User: The target is a uracil-DNA glycosylase-like domain-containing protein from Deinococcus.

Target sequence: MLSFPQAPYALRDPEQVAARLKMRDLPHIQPLLQWLESRKESLTEQLQTPEVHLPLFDPLSGGIHTQVLLLLSDPGNRASAAKGSGFISCDNHDQTARNVFTALKESELPRGQVMCWNVVPWHKASQEPPTRAEVRIGVRELQDLLTLLPELKVVVLHGGMAQKGWTLLPEEVQARYRVFEVGHPSARNYNIRPQERAKQLQVYREVYFLTQYPWLEGTPDPL

Starting minibinder: SLKKLLKKLLKKRPKVMLKIVKAVDSDSKESKKLLKKIRKAGGNAKKVAKAIKELRKYILKHADKQKKYKKYLKEGQKLYKQYKKAVKKAKSQ

Computed backbone of the complex, before any changes:
């Protein structure tokens, strides 16, 4: 049973980062980390760069048992190994991560069934927004990743780029999942549109009931 | 018989739905309307499905009161698991 932080910003602590690195061989996460490593050569070629920087899946996520995917746009600096934890996690030391952490805690979504990820999985030191070409590359990687998540039921799209990227998937892939859309949980967006914070929590609560109490979703199969 | 067991499990579900609404509030116009819809649905599968959809909206609206109805959410899930297990066994025979 995984032990989850009770307060935001746990990955500010280098000991927490080291502890998660030691979890890389656990059965729920190791296949995803292997998949991610396998993508580096193709991505360096496609992006015409000598090195691609891929923040890791969080071992405190659901891993291959993920039922809810929280999809954002691309990694920020605090997810990078150079300037942060090296993980895509709601435990990172940034306001976007804190907002996701808070909504997960308040909605009671169990973190062992949830995974944070991005349409564009690589970090850019420039922090320039992903281009359309980069989004297309990222979406092809996302499509492949989805085949490794056999228990996935729900996808929550955070912000316009995540929503736009999702629409590039084949329609039959999109149709496999229950999809929700919310605004990007950045501090800037929430300051400009404070109602988006309430919308995030409402959606996460709906996802909580949908995933934890499926009897509320419908009638049992007929005999 | 397995058919009798399945019918018994299905009849318990509306009772759990009533407990959830009553645990939140039995006196408001909203709650009285939903209670009436659940009672009217009885064992009719289509009417129960419509009532469940309205119950989902209701519990989401009253998520801050979940401590009052959480045990009934769990009761409903337990009945649902029992039903699915019984259906699986019936199909394997």
């Amino acid at each position: 049973m995984l032990s989850f932080p009770q307060a935001p910003y746990a990955l500010r602590d280098p000991e927490q980062v080291a502890a998660r690195l030691k979890m890389r061989d656990l059965p729920h996460i190791q296949p995803l980390l292997q998949w991610l490593e396998s993508r580096k050569e193709s991505l360096t070629e496609q992006l015409q760069t000598p090195e691609v920087h891929l923040p890791l899946f969080d071992p405190l996520s659901g891993g291959i048992h993920t039922q809810v995917l929280l999809l954002l746009s691309d990694p920020g600096n605090r997810a990078s190994a150079a300037k942060g934890s090296g993980f895509i996690s709601c435990d990172n030391h940034d306001q976007t991560a804190r907002n996701v952490f808070t909504a997960l805690k308040e909605s009671e979504l169990p973190r062992g069934q949830v995974m944070c990820w991005n349409v564009v999985p690589w970090h850019k030191a420039s922090q320039e927004p992903p281009t359309r070409a980069e989004v297309r590359i990222g979406v092809r990687e996302l499509q492949d990743l989805l085949t490794l998540l056999p228990e996935l039921k729900v996808v929550v799209l955070h912000g316009g780029m995540a929503q736009k990227g999702w629409t590039l998937l084949p329609e039959e892939v999109q149709a496999r999942y229950r999809v929700f859309e919310v605004g990007h949980p950045s501090a800037r967006n929430y300051n400009i549109r404070p109602q988006e914070r309430a919308k995030q929590l409402q959606v996460y609560r709906e996802v909580y009931f949908l995933t934890q109490y499926p009897w509320l979703e419908g009638t049992p199969d007929p005999l | 018989s397995l058919k009798k067991l399945l019918k018994k499990l299905l009849k318990k579900r509306p009772k759990v739905m009533l407990k959830i609404v009553k645990a939140v509030d039995s006196d408001s116009k909203e709650s009285k309307k939903l209670l009436k819809k659940i009672r009217k649905a009885g064992g009719n599968a289509k009417k129960v499905a419509k009532a469940i959809k309205e119950l989902r909206k209701y519990i989401l609206k009253h998520a801050d009161k979940q401590k009052k109805y959480k045990k009934y959410l769990k009761e409903g899930q337990k009945l649902y698991k029992q039903y699915k297990k019984a259906v699986k066994k019936a199909k394997s025979q």

Reply: Every structure and binding outcome here is a computed prediction, not an assay result.

User: Would R13M+L60V+A90L bind less well than the starting design?

Reply: No, it is predicted to bind better and becomes the reference. Binder M13, in helix 1, keeps the arginine's contact with target W215 and adds T219 (throughout, numbers above 100 are the target's). V60, in helix 3, trades Q202 and R205 for F209 while keeping E206, and L90, in helix 4, grazes P222. Salt bridges from R56 and K70 disappear, so nonpolar packing may matter more.

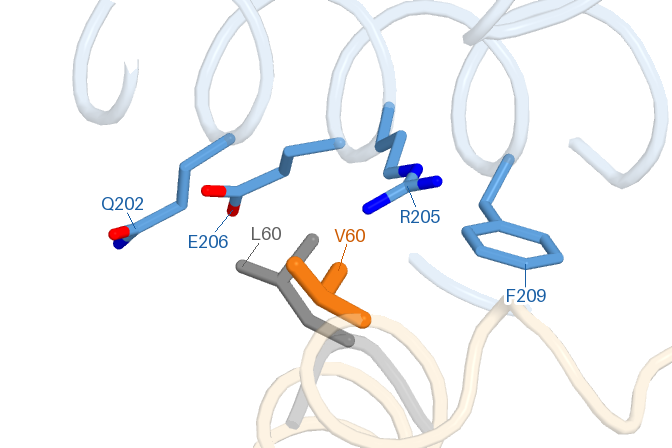
L60V beside target Q202, R205, E206 and F209, with the old side chain gray, the new orange and target residues blue. These views use one predicted model apiece and draw its polar contacts as dashes; the discussion ignores those that don't recur across predictions.

User: Is L6A+K46G+Y69F expected to raise or lower affinity?

Reply: It is expected to lower it. A6, in helix 1, shifts from P222 to L223, G46 loses a faint contact with D221, and position 69, in helix 4, still just brushes F209. These small changes explain little, though glycine may loosen helix 3.

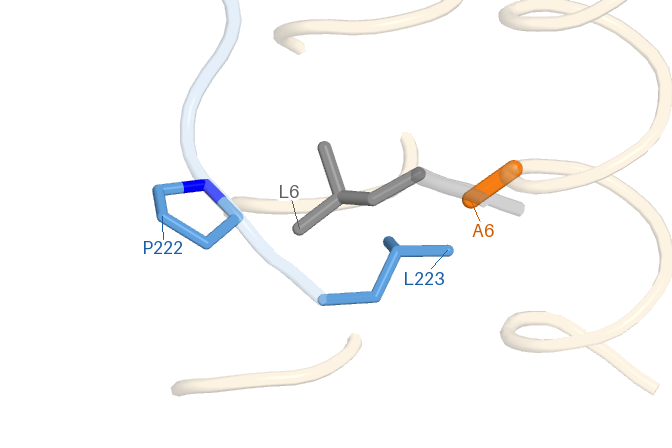
L6A with target P222 and L223.

User: Does I52E+L55F+L73I bind more or less avidly than the reference?

Reply: Far less avidly, by prediction. In helix 3, E52 gives up packing on W215 and L216 for hydrogen bonds to W215 and T219, while F55 adds L216 to its W215 contact. In helix 4, I73 loses F209 and a backbone hydrogen bond to W215. The new polar contacts apparently cannot compensate.

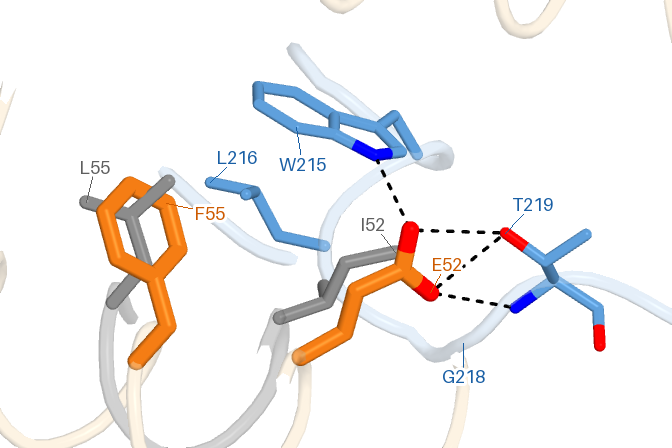
I52E+L55F with target W215, L216, G218 and T219.

User: I'm considering ordering L10P+I59E+Y69W. Does it bind better or worse?

Reply: Much worse, the prediction says. E59, in helix 3, keeps isoleucine's neighbours, F209 and L216, probably burying a charge against them. P10 loses a slight touch on T219 and may disrupt helix 1, while W69 still only skims F209.

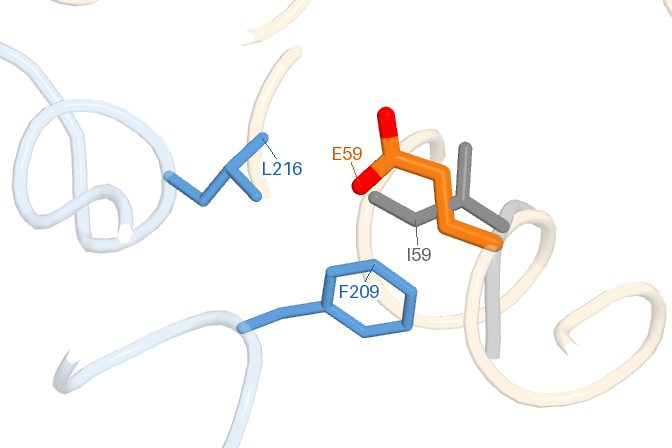
I59E with target F209 and L216.

User: Is L10F+R56H+A63L likely to strengthen binding?

Reply: No, it probably weakens it greatly. H56, in helix 3, stays against L210 and L216 but loses arginine's salt bridge to E206 and hydrogen bond to the L216 backbone. F10 and the loop residue L63 gain no partners. The larger L63 may crowd R205 and F209, and nearby Q66 loses its hydrogen bond to Y208.

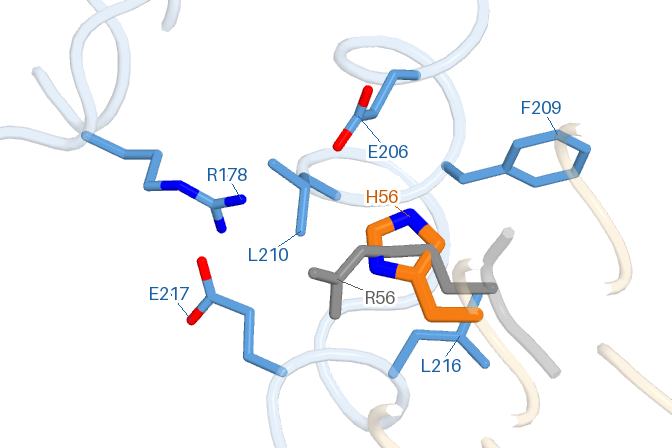
R56H with target R178, E206, L210 and L216.

User: Rate V60I+K74Y+V87E as positive, negative or null for affinity.

Reply: Strongly negative, most likely. I60 keeps E206 but loses F209. In helix 4, Y74 hardly reaches Y213, like the lysine, and E87 replaces packing on P222 with a charge near D221, which plausibly repels it.

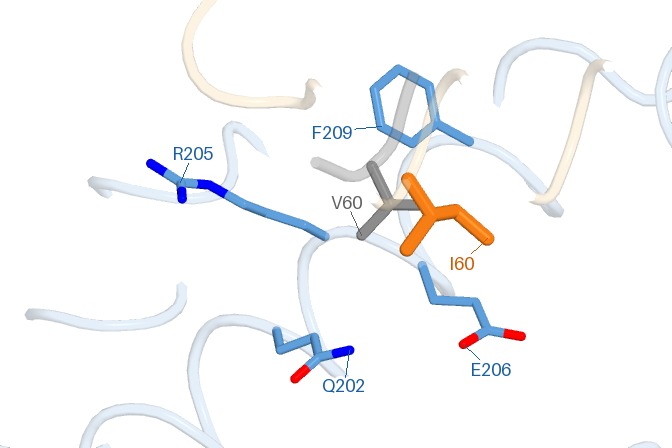
V60I with target Q202, R205, E206 and F209.

User: Would I52E+Q66R+L73P bind less well than the reference?

Reply: Yes, less well in the model. E52 again leaves L216 and hydrogen-bonds to T219. R66, in helix 4, gains a salt bridge to E108 but abandons Y208 and F209. P73 also loses F209 and may kink that helix.

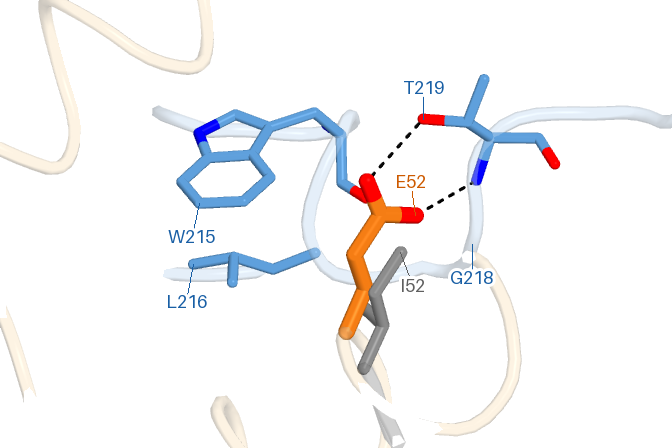
I52E with target W215, L216, G218 and T219.

User: Should A49G+R56E+Y69W enhance or reduce affinity?

Reply: It is expected to reduce it sharply. E56 puts a negative charge beside E206, where arginine forms a salt bridge, so repulsion is a likely contributor. G49, in helix 3, loses a light touch on G218, although W69 now rests on F209.

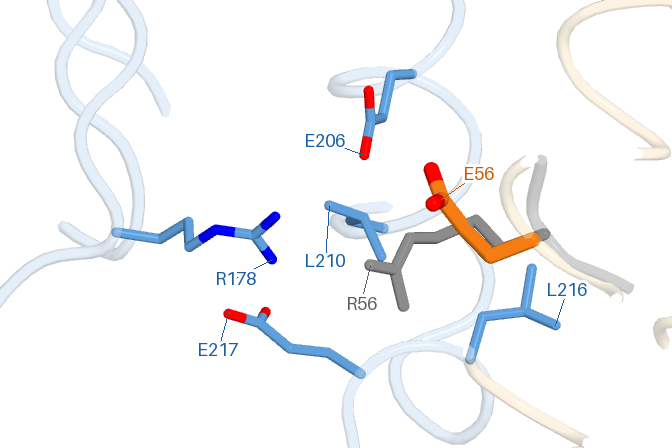
R56E with target R178, E206, L210 and L216.

User: Does R56V+K65Q+Y69F bind more or less avidly?

Reply: More avidly, as modelled, and it becomes the reference. V56 gives up arginine's polar bonds but packs against E206, L210 and L216 without putting a positive charge near R178. F69 settles onto F209, V60 picks up Q202 and R205, and loop position 65 stays off the target. Better nonpolar fit is a plausible reason, though no substitution is tested alone.

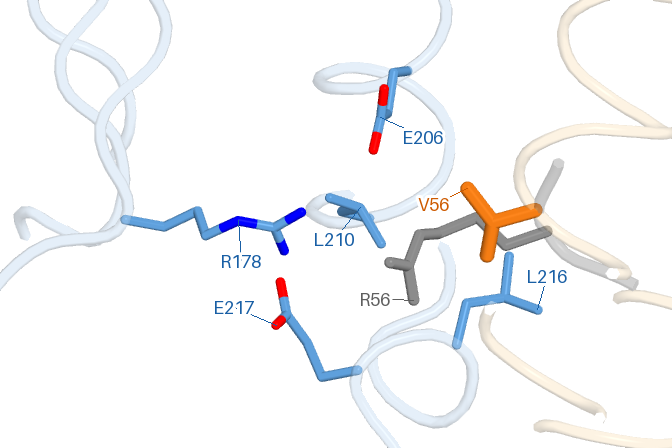
R56V with target R178, E206, L210 and L216.

User: If I order L73I+K74L+K91G, should I expect better or worse binding?

Reply: Expect worse. I73 keeps leucine's contacts this time, and L74 packs on Y213. However, G91, near the end of helix 4, loses P222 and a hydrogen bond to the D221 backbone, which may loosen that edge.

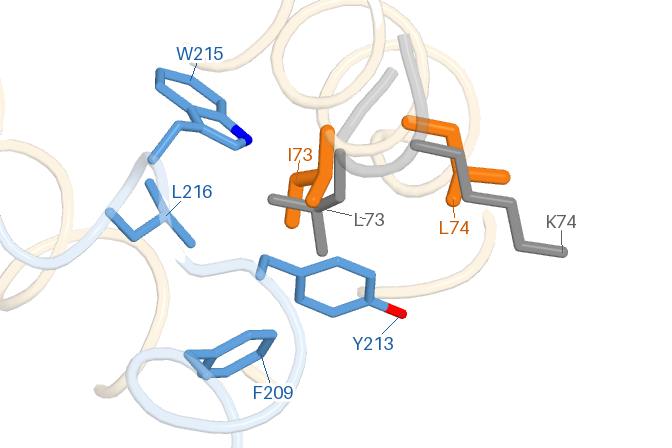
L73I+K74L with target F209, Y213, W215 and L216.

User: Is Q77L+Y83F+V87W likely to strengthen binding?

Reply: No, it is probably neutral, so the reference stays. Along helix 4, L77 keeps Y213 but loses P214 and W215, including a hydrogen bond, and F83 loses tyrosine's bond to the P220 backbone. W87 spreads from P222 onto P220 and D221, perhaps offsetting those losses.

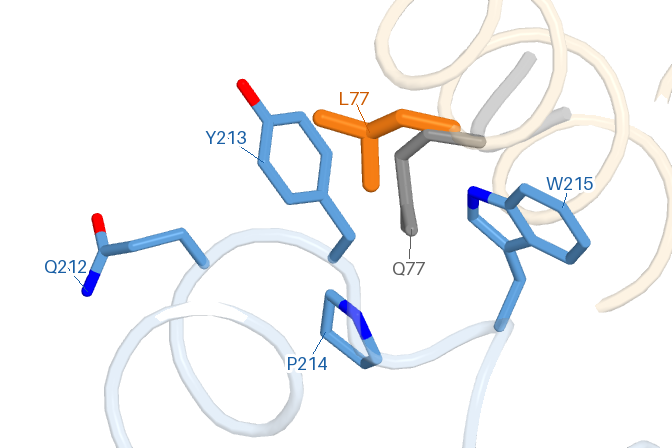
Q77L with target Y213, P214 and W215.

User: How does A63D+F69W+G76I rate for affinity?

Reply: Very negative, most likely, and no reliable bound arrangement emerges. In the reference, A63 lies against R205 and F209, F69 against F209, and G76, in helix 4, just by W215. Added charge or bulk may not fit there, but the cause is uncertain.

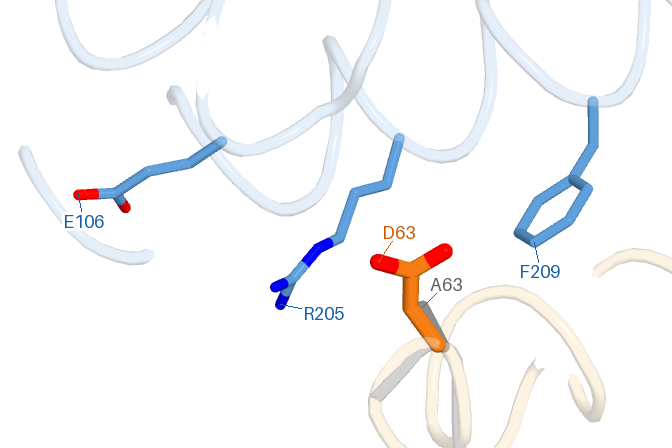
A63D laid onto the reference pose, with target E106, R205 and F209.

User: Would M17K+L73I+K74H bind less well?

Reply: Yes, far less well by prediction, and the binder shifts position. K17, in helix 1, still touches W215 and bonds to its backbone, but M13, I52 and L55 all lose that residue. I73 keeps only Y213, and H74 makes no lasting contact. A charge may unsettle the nonpolar cluster around W215.

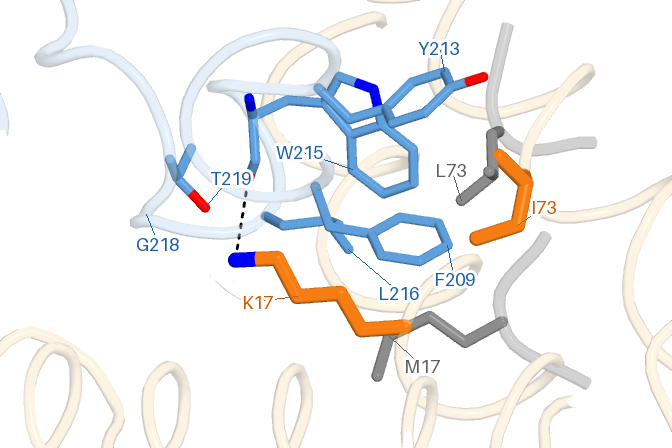
M17K+L73I with target F209, Y213, W215 and L216.

User: Is I52W+A63I+L73M expected to enhance or reduce affinity?

Reply: It is expected to reduce it greatly. W52 leaves L216 for Y213, I63 keeps alanine's partners, and M73 loses the backbone bond to W215. L55 also loses W215 and Q66 loses Y208, suggesting that extra bulk displaces neighbours.

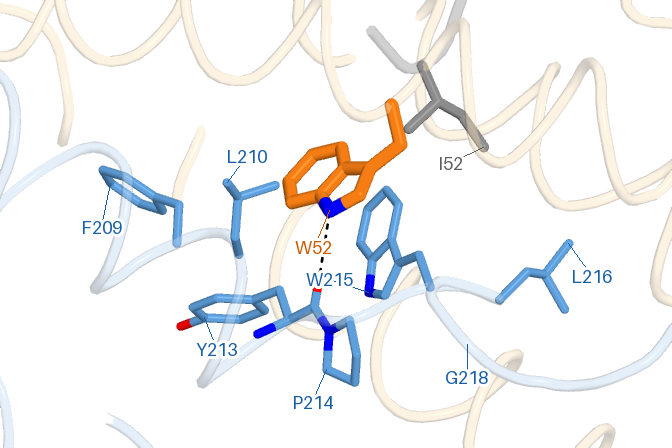
I52W with target Y213, W215 and L216.

User: Does L6I+G76F+Y83W bind more or less avidly?

Reply: Far less avidly, the prediction suggests, with no trustworthy placement on the target. In the reference, L6 skims P222 and Y83 lies on T219 and P220. Both variants enlarging G76 lose a dependable pose, hinting that W215 needs that space, though other substitutions accompany each.

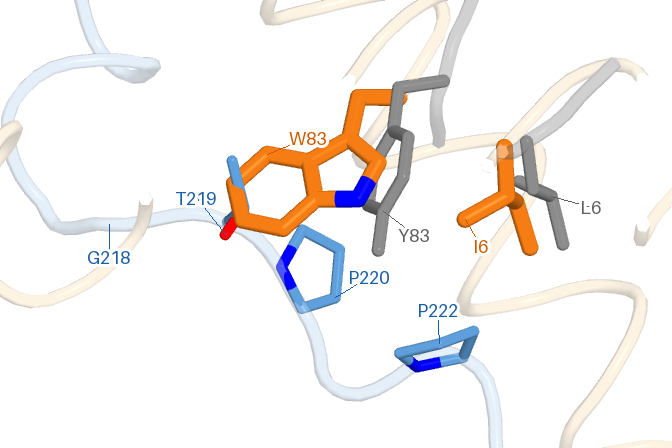
L6I+Y83W laid onto the reference pose, with target T219, P220 and P222.

User: I'm weighing an order of V56A+F69W+L90R. Better or worse?

Reply: Predicted binding is much worse. A56 loses E206 and L210 and scarcely reaches L216, probably leaving a gap. W69 stays on F209 but may displace Q66, which loses Y208 and F209. R90 merely grazes L223 instead of P222.

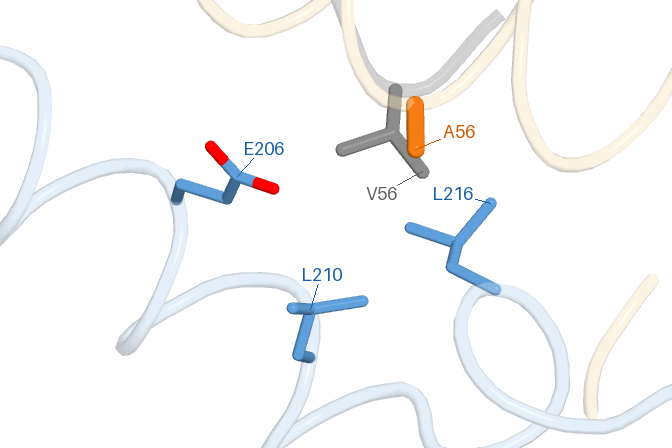
V56A with target E206, L210 and L216.

User: Is A45I+I52T+Y83I likely to strengthen binding?

Reply: No, it is probably neutral, and the reference stands. T52 keeps L216 but loses W215. I83 still packs on T219 and P220 without tyrosine's hydrogen bond, while I45, in helix 3, firms up contact with P222, possibly compensating.

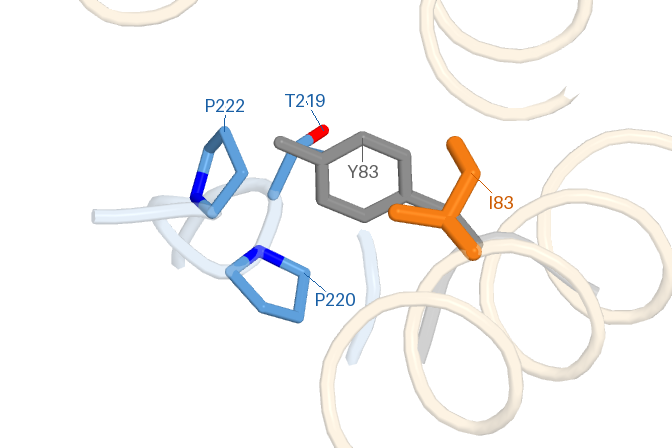
Y83I with target T219, P220 and P222.

User: Which design comes out best, and what does this target want?

Reply: The best carries R13M+L60V+A90L and R56V+K65Q+Y69F. It is predicted to bind far better than the start, with a confidently modelled interface.

Final sequence: SLKKLLKKLLKKMPKVMLKIVKAVDSDSKESKKLLKKIRKAGGNAKKVAKAIKELVKYIVKHADQQKKFKKYLKEGQKLYKQYKKAVKKLKSQ

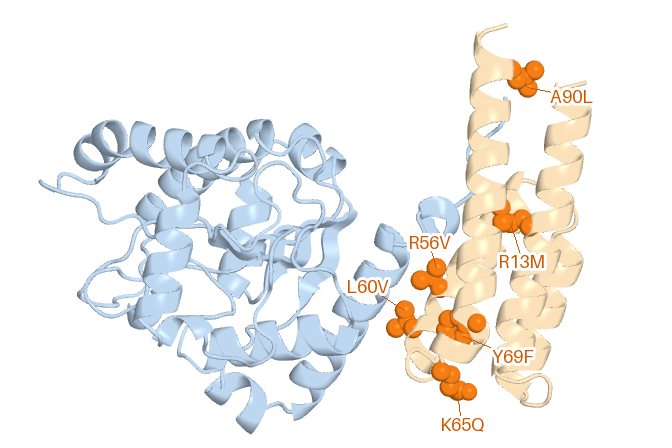
The final complex, target pale blue and binder pale orange, with side chains that differ from the start as orange spheres.

The predictions favor a close, largely nonpolar fit around target F209, W215 and L216. Binder M13, M17, I20, I52 and L55 surround W215. Compact valines suit 56 and 60, beside E206, while I59, A63, F69 and L73 cover F209. Q66 supplies a hydrogen bond to Y208. The contacts with P220 to P222 seem more adaptable, tolerating other nonpolar side chains at 83 and 87.

Since substitutions come in groups, the cautions are inferences. The predictions disfavor glutamate at 52, 56, 59 or 87, lysine at 17, anything larger at 63 or 76, tryptophan at 52 or 69, alanine or histidine at 56, and replacing L73.